Mutating an antibody Fv against an AraC-type domain

The target is an AraC-type arabinose-binding/dimerisation domain-containing protein from Actinomycetes.

Target sequence: MKKTIPLDEGTDLVAKKMVGTGGTPFPRHSASHESVLVMVDGSCTITFPHVVRELQTGDTFIVPAHEVHQVVGTPDFAAVHVMPKNIRFAFTA

Starting Fv, numbered sequentially along each chain: VH: EVQLVQSGAEVKKPGASVKVSCKASGYNSKVRIIHWVRQAPGQGLEWIGGILMLLGAAKYRRKFQGRVTMTADTSTSTVYMELSSLRSEDTAVYYCTRSEYLSGLFILEYWGQGTLVTVSS VL: DVQVTQSPSSLSASVGDRVTITCRSSQSLKTFLSKDRLSWYLHKPGKAPQLLIYGASSRASGVPDRFSGSGSGTDFTLTISSLQPEDFATYYCLQNLGGDYTFGQGTKVEIK

This is the structural model for those sequences.
């Protein structure tokens, strides 16, 4: 299972909760702007074309702009994702 | 039950390559990183890198970048570590180990039996 | 790069002795949740490494209570309160801040 839940928004930023269970991959994509991923429960991996990174509860990670990536729970996680309101996503297969 | 089973010992000449396998069984093996750690004679433990089996995605310690390649075969639940341009300093026991998530932290709890790689002329 | 340095490199001790090994990190290993990314391993020749302590102070399953870990941030200690014959081994700290893993150089505990 994978979910994105609205949390809060201001003038420039929006915060959402990401929840993944059972190792279900989130869509592979890139974004127009960098964003912040804050791990609040469980663990996941984030994979870029040439590297994989383990993320665990208590990690803060800057997701680079324009880099294709994919998040996978190991097997379960929850994170807060903070991004600019004008961020645009490009999804790939 | 989590179990990691490695391929057997190898003897190689300087300049050759070696490919060590690690079959990982147990729940979550495809979504957990399988790491590789070595110990040369008289030396300490040294992390080499790790691979996510599900996506075939790896990370390598900078020292090994350019000489190490990790790959995965999800159909056999097996990961491989290939080290090229071997030198005598690469003589070591190579372990695979699976990251576990425990109380909010990654740990290296389950280990393979080790594979001795000997590089000699 | 985060470095960890162990002290001493080796020590000799008798059964029943209290043994203390230190690990110092070049950067704080504490998360914003006040958990430290530091673990301790035991390694004997011919055997795979064994996890002893995680999160600086938590004993892994099946580890005897004579093993304890302490410290926070940059300075960490493994203590063996009463050394047993099976405890003669090499001990390693391991950090994994930032997705990179670094072992300390090891501390060999030998019988006196």
């Amino acid at each position: 299972m994978k979910k994105t839940i609205p949390l809060d928004e201001g003038t420039d930023l929006v915060a959402k909760k990401m929840v993944g269970t059972g190792g279900t991959p989130f869509p592979r994509h890139s974004a127009s702007h960098e964003s912040v991923l804050v791990m609040v429960d469980g663990s996941c991996t984030i994979t870029f074309p040439h590297v994989v990174r383990e993320l665990q509860t208590g990690d803060t990670f800057i997701v680079p702009a324009h880099e294709v990536h994919q998040v996978v729970g190991t097997p379960d996680f929850a994170a807060v994702h903070v991004m600019p309101k004008n961020i645009r996503f490009a999804f790939t297969a | 039950e989590v179990q990691l089973v490695q391929s057997g010992a190898e003897v190689k000449k300087p300049g050759a390559s070696v490919k060590v396998s690690c079959k990982a069984s147990g729940y979550n093996s495809k979504v957990r990183i399988i790491h590789w750690v070595r110990q040369a004679p008289g030396q300490g433990l040294e992390w080499i890198g790790g691979i996510l089996m599900l996506l075939g995605a790896a990370k390598y310690r900078r020292k090994f970048q350019g000489r190490v390649t990790m790959t995965a075969d999800t159909s056999t639940s097996t990961v491989y570590m290939e080290l090229s341009s071997l030198r005598s300093e690469d003589t070591a026991v190579y372990y695979c180990t699976r990251s576990e998530y425990l109380s909010g932290l990654f740990i290296l709890e389950y280990w393979g039996q080790g594979t001795l790689v000997t590089v000699s002329s | 790069d985060v470095q960890v340095t162990q002290s001493p490199s080796s020590l000799s001790a008798s059964v029943g002795d209290r043994v203390t090994i230190t690990c110092r990190s070049s950067q704080s290993l504490k998360t914003f949740l006040s958990k430290d990314r530091l673990s301790w391993y035991l390694h004997k020749p011919g055997k795979a490494p064994q996890l002893l302590i995680y999160g600086a102070s938590s004993r892994a399953s099946g580890v005897p209570d004579r093993f304890s870990g302490s410290g926070s941030g940059t300075d960490f200690t493994l203590t063996i309160s009463s050394l047993q014959p099976e405890d003669f081994a090499t001990y390693y700290c391991l950090q994994n801040l930032g997705g990179d893993y670094t072992f300390g150089q090891g501390t060999k505990v030998e019988i006196k």

All structures and binding outcomes here are computed predictions, not laboratory measurements.

The first mutant is VH R32→G + VH G50→R. VH R32 rests against target T74 and hydrogen-bonds to its backbone, while VH G50 grazes target V52. The predicted effect on binding is strongly detrimental. No reliable pose emerges, perhaps because a hydrogen bond is removed while a bulky arginine enters a space sized for glycine. The start remains the running best.

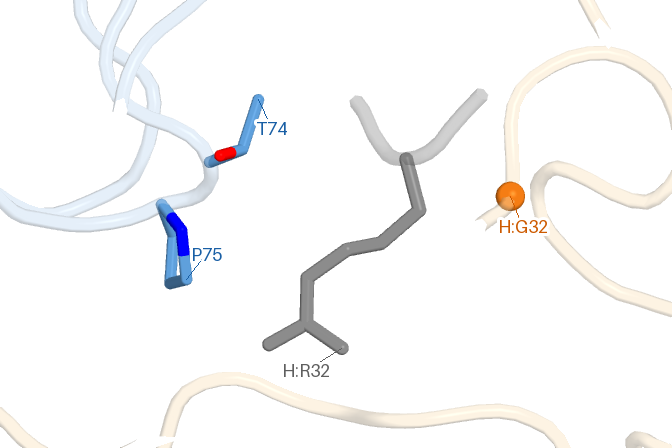
VH R32→G beside target T74 and P75, with the old side chain gray, the new one orange and target residues blue. Here and below, any dashes link polar atoms that lie close in one sampled model; the text counts only contacts that most of the models share.

Next is VH L105→R + VL F32→Y + VL L33→G. VH L105 brushes target Q56, VL F32 contacts target V38 and G58, and VL L33 meets target T57 and G58. If these mutations are introduced, the predicted verdict is essentially no change, so they are not kept. VH R105 still brushes target Q56, VL Y32 retains only target G58, and VL G33 has no stable contact. VH H35, L52 and L54 also lose interactions with target E54, V52 and V72, respectively. The contacts do not explain this tolerance.

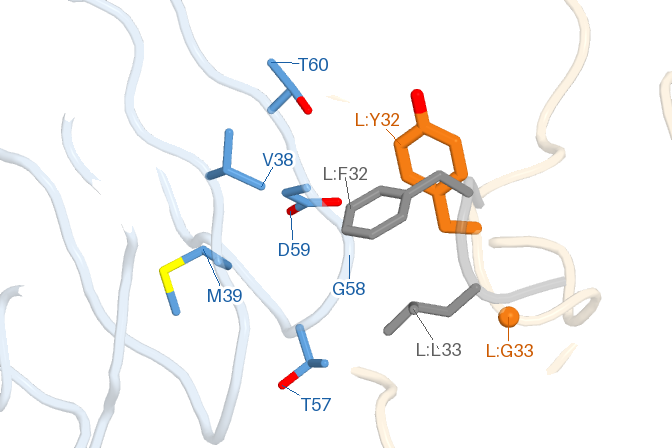
VL F32→Y + VL L33→G near target V38, T57 and G58.

In VH H35→A + VH L52→D + VH A58→L, the original histidine hydrogen-bonds to target E54, the leucine lies against target T45 and V52, and the alanine skims target H50, V51 and V52. Set against the running best, the mutant's predicted binding is far inferior. Its placement is uncertain. Removing a hydrogen bond and putting a charge beside a valine are both plausible costs.

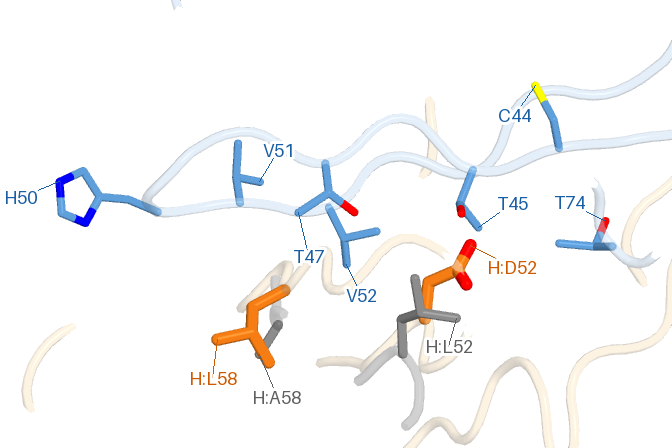
VH L52→D + VH A58→L, overlaid on the earlier pose, near target T45, V51 and V52.

VH I33→L + VL G98→N changes an isoleucine touching target T45, V52 and E54, and a glycine whose backbone hydrogen-bonds to target R53. This mutant looks like a better binder in the prediction and becomes the running best. VH L33 keeps target V52 and E54, and VL N98 keeps the backbone bond. No new contact accounts for the gain.

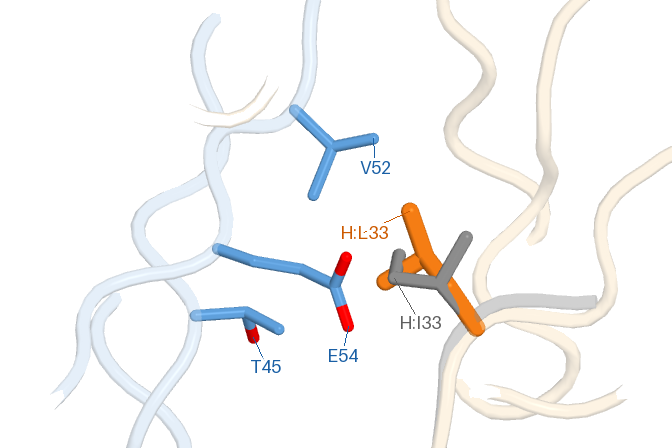
VH I33→L beside target T45, V52 and E54.

The next mutant is VH A57→S + VH Y101→W + VH G104→I. The alanine contacts target T47, and the glycine grazes target Q56 and T57. The tyrosine nestles against target G42, S43 and Q56 and hydrogen-bonds to G42 and T57. The computed effect is strongly detrimental, leaving no dependable pose. Tryptophan lacks tyrosine's hydroxyl, and it or the isoleucine may crowd this target loop.

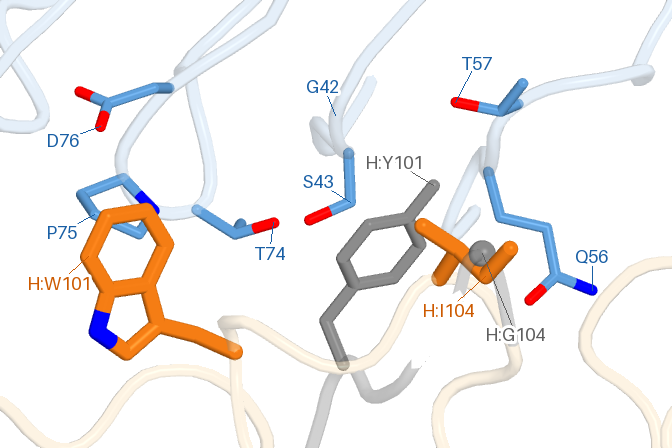
VH Y101→W + VH G104→I, overlaid on the earlier pose, near target G42, S43, Q56 and T57.

Now take VH L52→G + VH F106→T + VL L97→K. VH L52 contacts target V52, and VL L97 brushes target D59. VH F106 covers target S43, E54, L55 and Q56, with its backbone bonded to Q56. The predicted verdict is improvement, and all three mutations carry forward. VH G52 only skims target V52, and VL K97 has no lasting contact. VH T106 keeps the backbone bond and adds a side-chain hydrogen bond to target Q56. VH R32 gains a salt bridge to target E54 and hydrogen bonds to target S43 and T74, possibly using space the phenylalanine vacates.

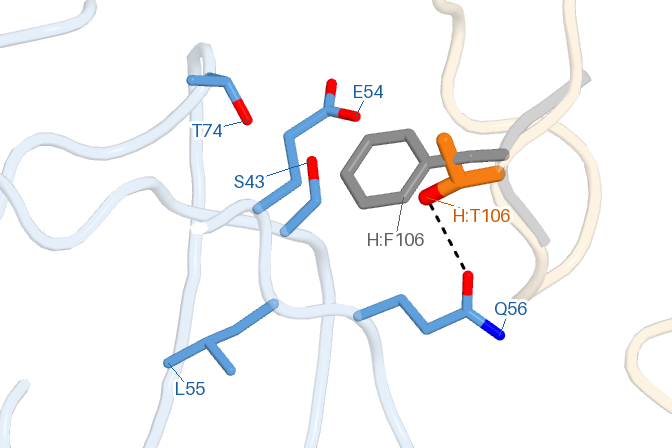
VH F106→T beside target S43, E54, L55 and Q56.

VH T106→Y + VL T31→V replaces the threonine bonded to target Q56 and another resting on target G58. Against the running best, modelled binding is far inferior, and the Fv has no trustworthy placement. The tyrosine might disrupt the polar contacts of VH R32, though losing the VL T31 hydroxyl could also matter.

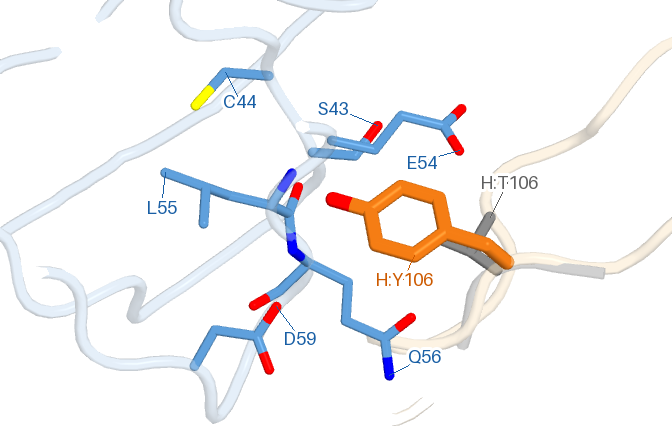
VH T106→Y, overlaid on the earlier pose, near target S43, E54 and Q56.

VH G52→L + VH T106→Y + VL T31→V repeats that pair and also replaces the glycine skimming target V52. In the prediction, it looks like a much worse binder than the running best. The pose shifts, with VH L52 meeting target T45 and VL V31 making no steady contact. VH Y106 covers target S43, E54 and Q56 and hydrogen-bonds to T74. VH R32 loses its recently gained bonds, consistent with the ring competing for the same patch.

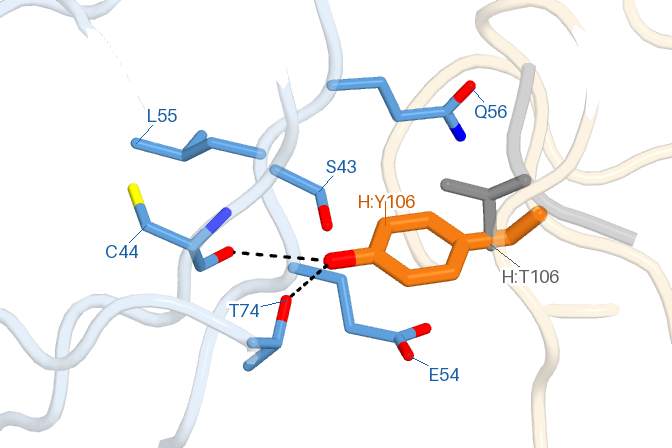
VH T106→Y beside target S43, E54, Q56 and T74.

In VH L33→I + VH T106→F + VL Y101→R, the outgoing leucine touches target T45, V52 and E54, the threonine bonds to target Q56, and the tyrosine hydrogen-bonds to target E54. The predicted effect is favorable, making this the running best. VH I33 holds the same contacts, VH F106 recovers its broad packing, and VL R101 forms a salt bridge with target E54. VH R32 again gives up its added bonds. A likely reading is that the VL arginine takes over the charge pairing, letting a ring pack here without leaving the glutamate short of a positive partner.

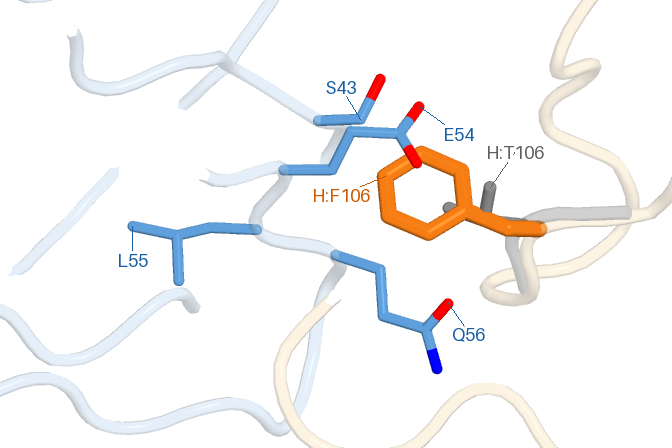
VH T106→F beside target S43, E54, L55 and Q56.

VH Y101→K + VL G99→D alters the tyrosine bonded to target G42 and T57, and a glycine lightly touching target R53 and E54. If these are introduced, the computed verdict is severe impairment, with no reliable pose. Lysine probably cannot replace the ring's packing and hydroxyl, and aspartate may repel target E54.

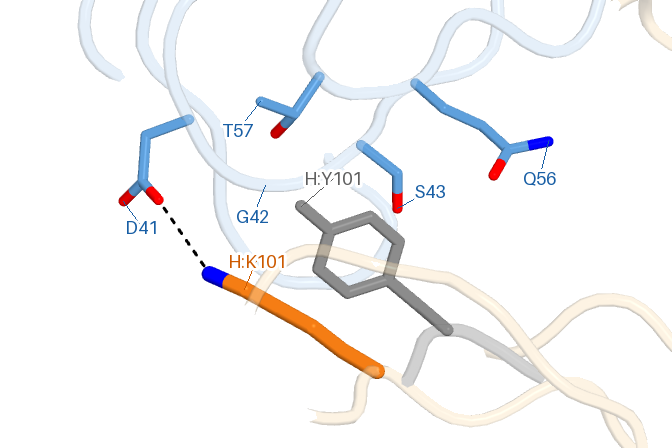
VH Y101→K near target G42, S43, Q56 and T57.

VH L54→N + VH L105→R exchanges one leucine lying against target V72 and another brushing target Q56. Compared with the running best, predicted binding is far inferior. VH N54 hardly reaches target V72 and VH R105 stays peripheral, although VH Y101 regains a bond to the target T57 backbone. Since VH L105→R appears in an earlier neutral mutant, suspicion falls on the polar asparagine. That earlier mutant also loses the V72 packing, however, so the missing contact alone is an incomplete explanation.

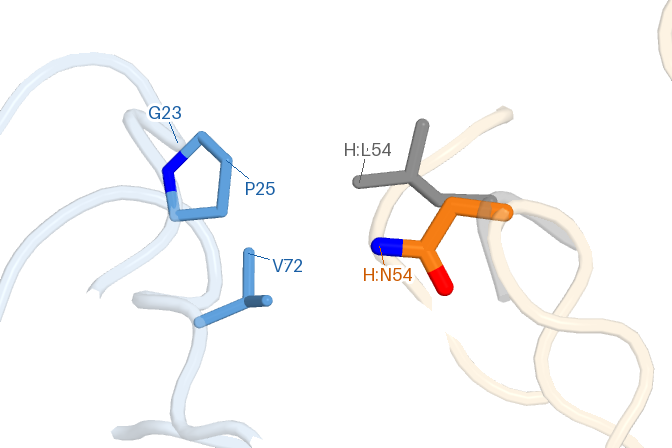
VH L54→N near target G23, P25 and V72.

With VH L55→I + VL R37→Y, the old leucine contacts target T47 and Q70, and the arginine forms a salt bridge with target D59. This looks like a much worse binder in the model, which finds no convincing pose. Tyrosine cannot preserve the charge pair, and isoleucine's branching near the backbone may fit poorly.

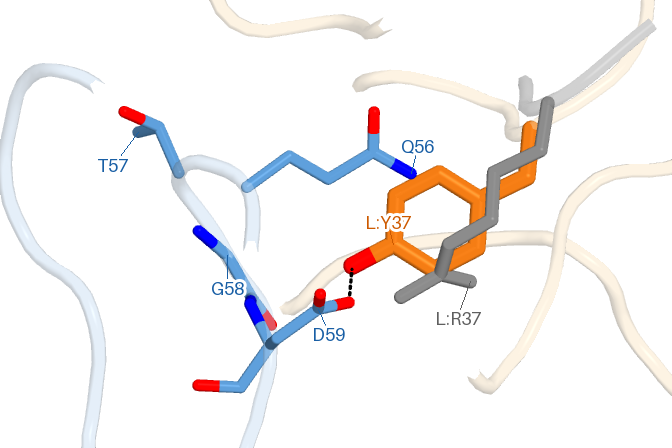
VL R37→Y near target Q56 and D59.

VH G50→V + VH A57→W + VH L105→H changes residues with only glancing contacts: the glycine to target V52, the alanine to target T47, F48, V51 and V52, and the leucine to target Q56. The predicted effect is strongly detrimental, and the placement becomes uncertain. Light contact need not mean spare room, and valine or tryptophan may be too bulky here.

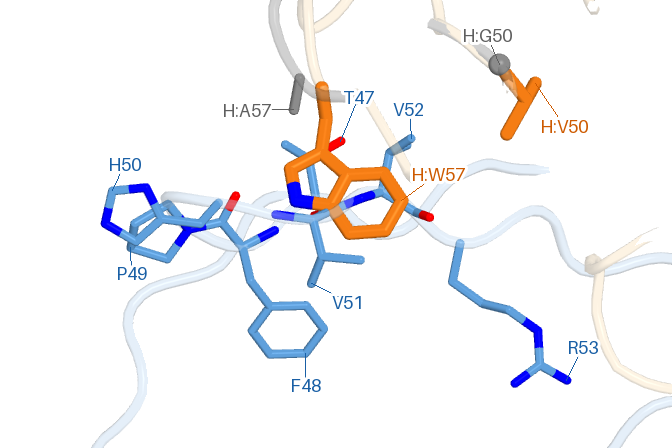
VH A57→W + VH G50→V, overlaid on the earlier pose, near target T47, F48, V51 and V52.

In VH L54→F + VH F106→L + VL G99→N, the original leucine meets target V72, the phenylalanine spans target S43 and E54 to Q56, and the glycine grazes target R53 and E54. The predicted verdict is impairment. VH F54 adds target P25, and VL N99 packs against target R53 and E54, bonding to the latter's backbone. However, VH L106 loses target L55, VH Y101 loses target Q56, and VH K59 approaches the like-charged target R53. These costs may outweigh the additions.

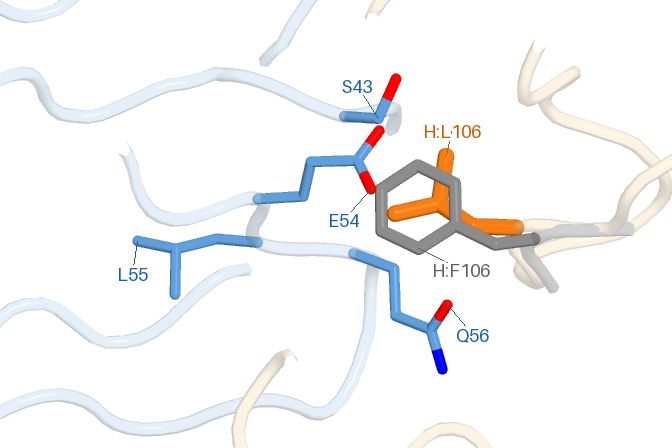
VH F106→L beside target S43, E54, L55 and Q56.

VH I33→R + VH G104→T + VH F106→Q replaces the isoleucine on target T45, V52 and E54, the glycine near target Q56 and T57, and the same phenylalanine. Set against the running best, computed binding is far inferior, without a dependable pose. Making two central hydrophobic side chains polar probably sacrifices packing and raises the cost of shedding water.

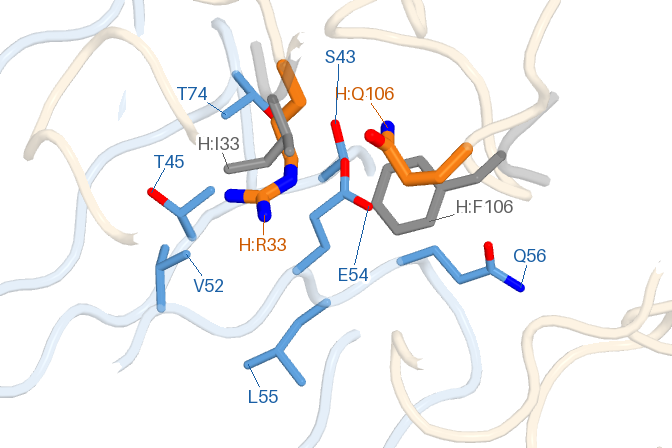
VH F106→Q + VH I33→R, overlaid on the earlier pose, near target T45, V52, E54 and Q56.

The best design overall differs from the start by VH L52→G + VL L97→K + VL G98→N + VL Y101→R. It has a confidently modelled interface and is predicted to bind far better than the start.

Final sequence: VH: EVQLVQSGAEVKKPGASVKVSCKASGYNSKVRIIHWVRQAPGQGLEWIGGIGMLLGAAKYRRKFQGRVTMTADTSTSTVYMELSSLRSEDTAVYYCTRSEYLSGLFILEYWGQGTLVTVSS VL: DVQVTQSPSSLSASVGDRVTITCRSSQSLKTFLSKDRLSWYLHKPGKAPQLLIYGASSRASGVPDRFSGSGSGTDFTLTISSLQPEDFATYYCLQNKNGDRTFGQGTKVEIK

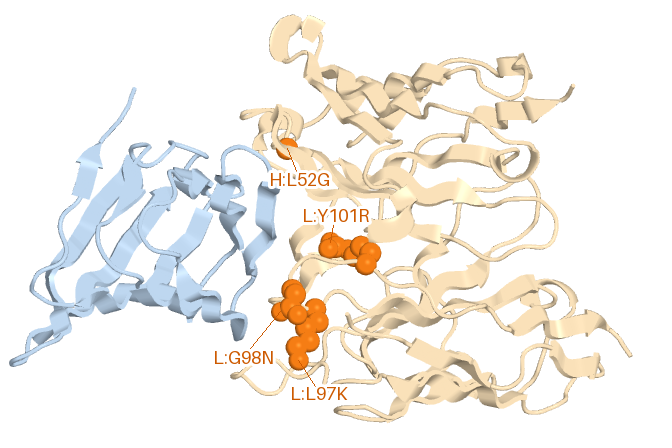
The final complex, with the target pale blue, the binder pale orange and side chains that differ from the start as orange spheres.

Because the mutations come in groups, the lessons for single positions are inferences. The predictions favor surrounding target E54 with hydrogen bonds from VH H35 and S99 and a positive charge from VL R101, while VL R37 pairs with target D59. They favor tyrosine at VH 101 for target G42 and T57. At VH 106, phenylalanine suits the strand around target L55 when VL R101 is present, and threonine serves when VH R32 supplies the salt bridge.

Around this core, the favored design keeps aliphatic side chains at VH 33, 54 and 55 against target V52, V72 and T47, respectively, and small residues at VH 50, 52, 57 and 104. The predictions argue against adding bulk at those small positions, making the aliphatic contacts polar, or placing acidic residues near target V52 and E54.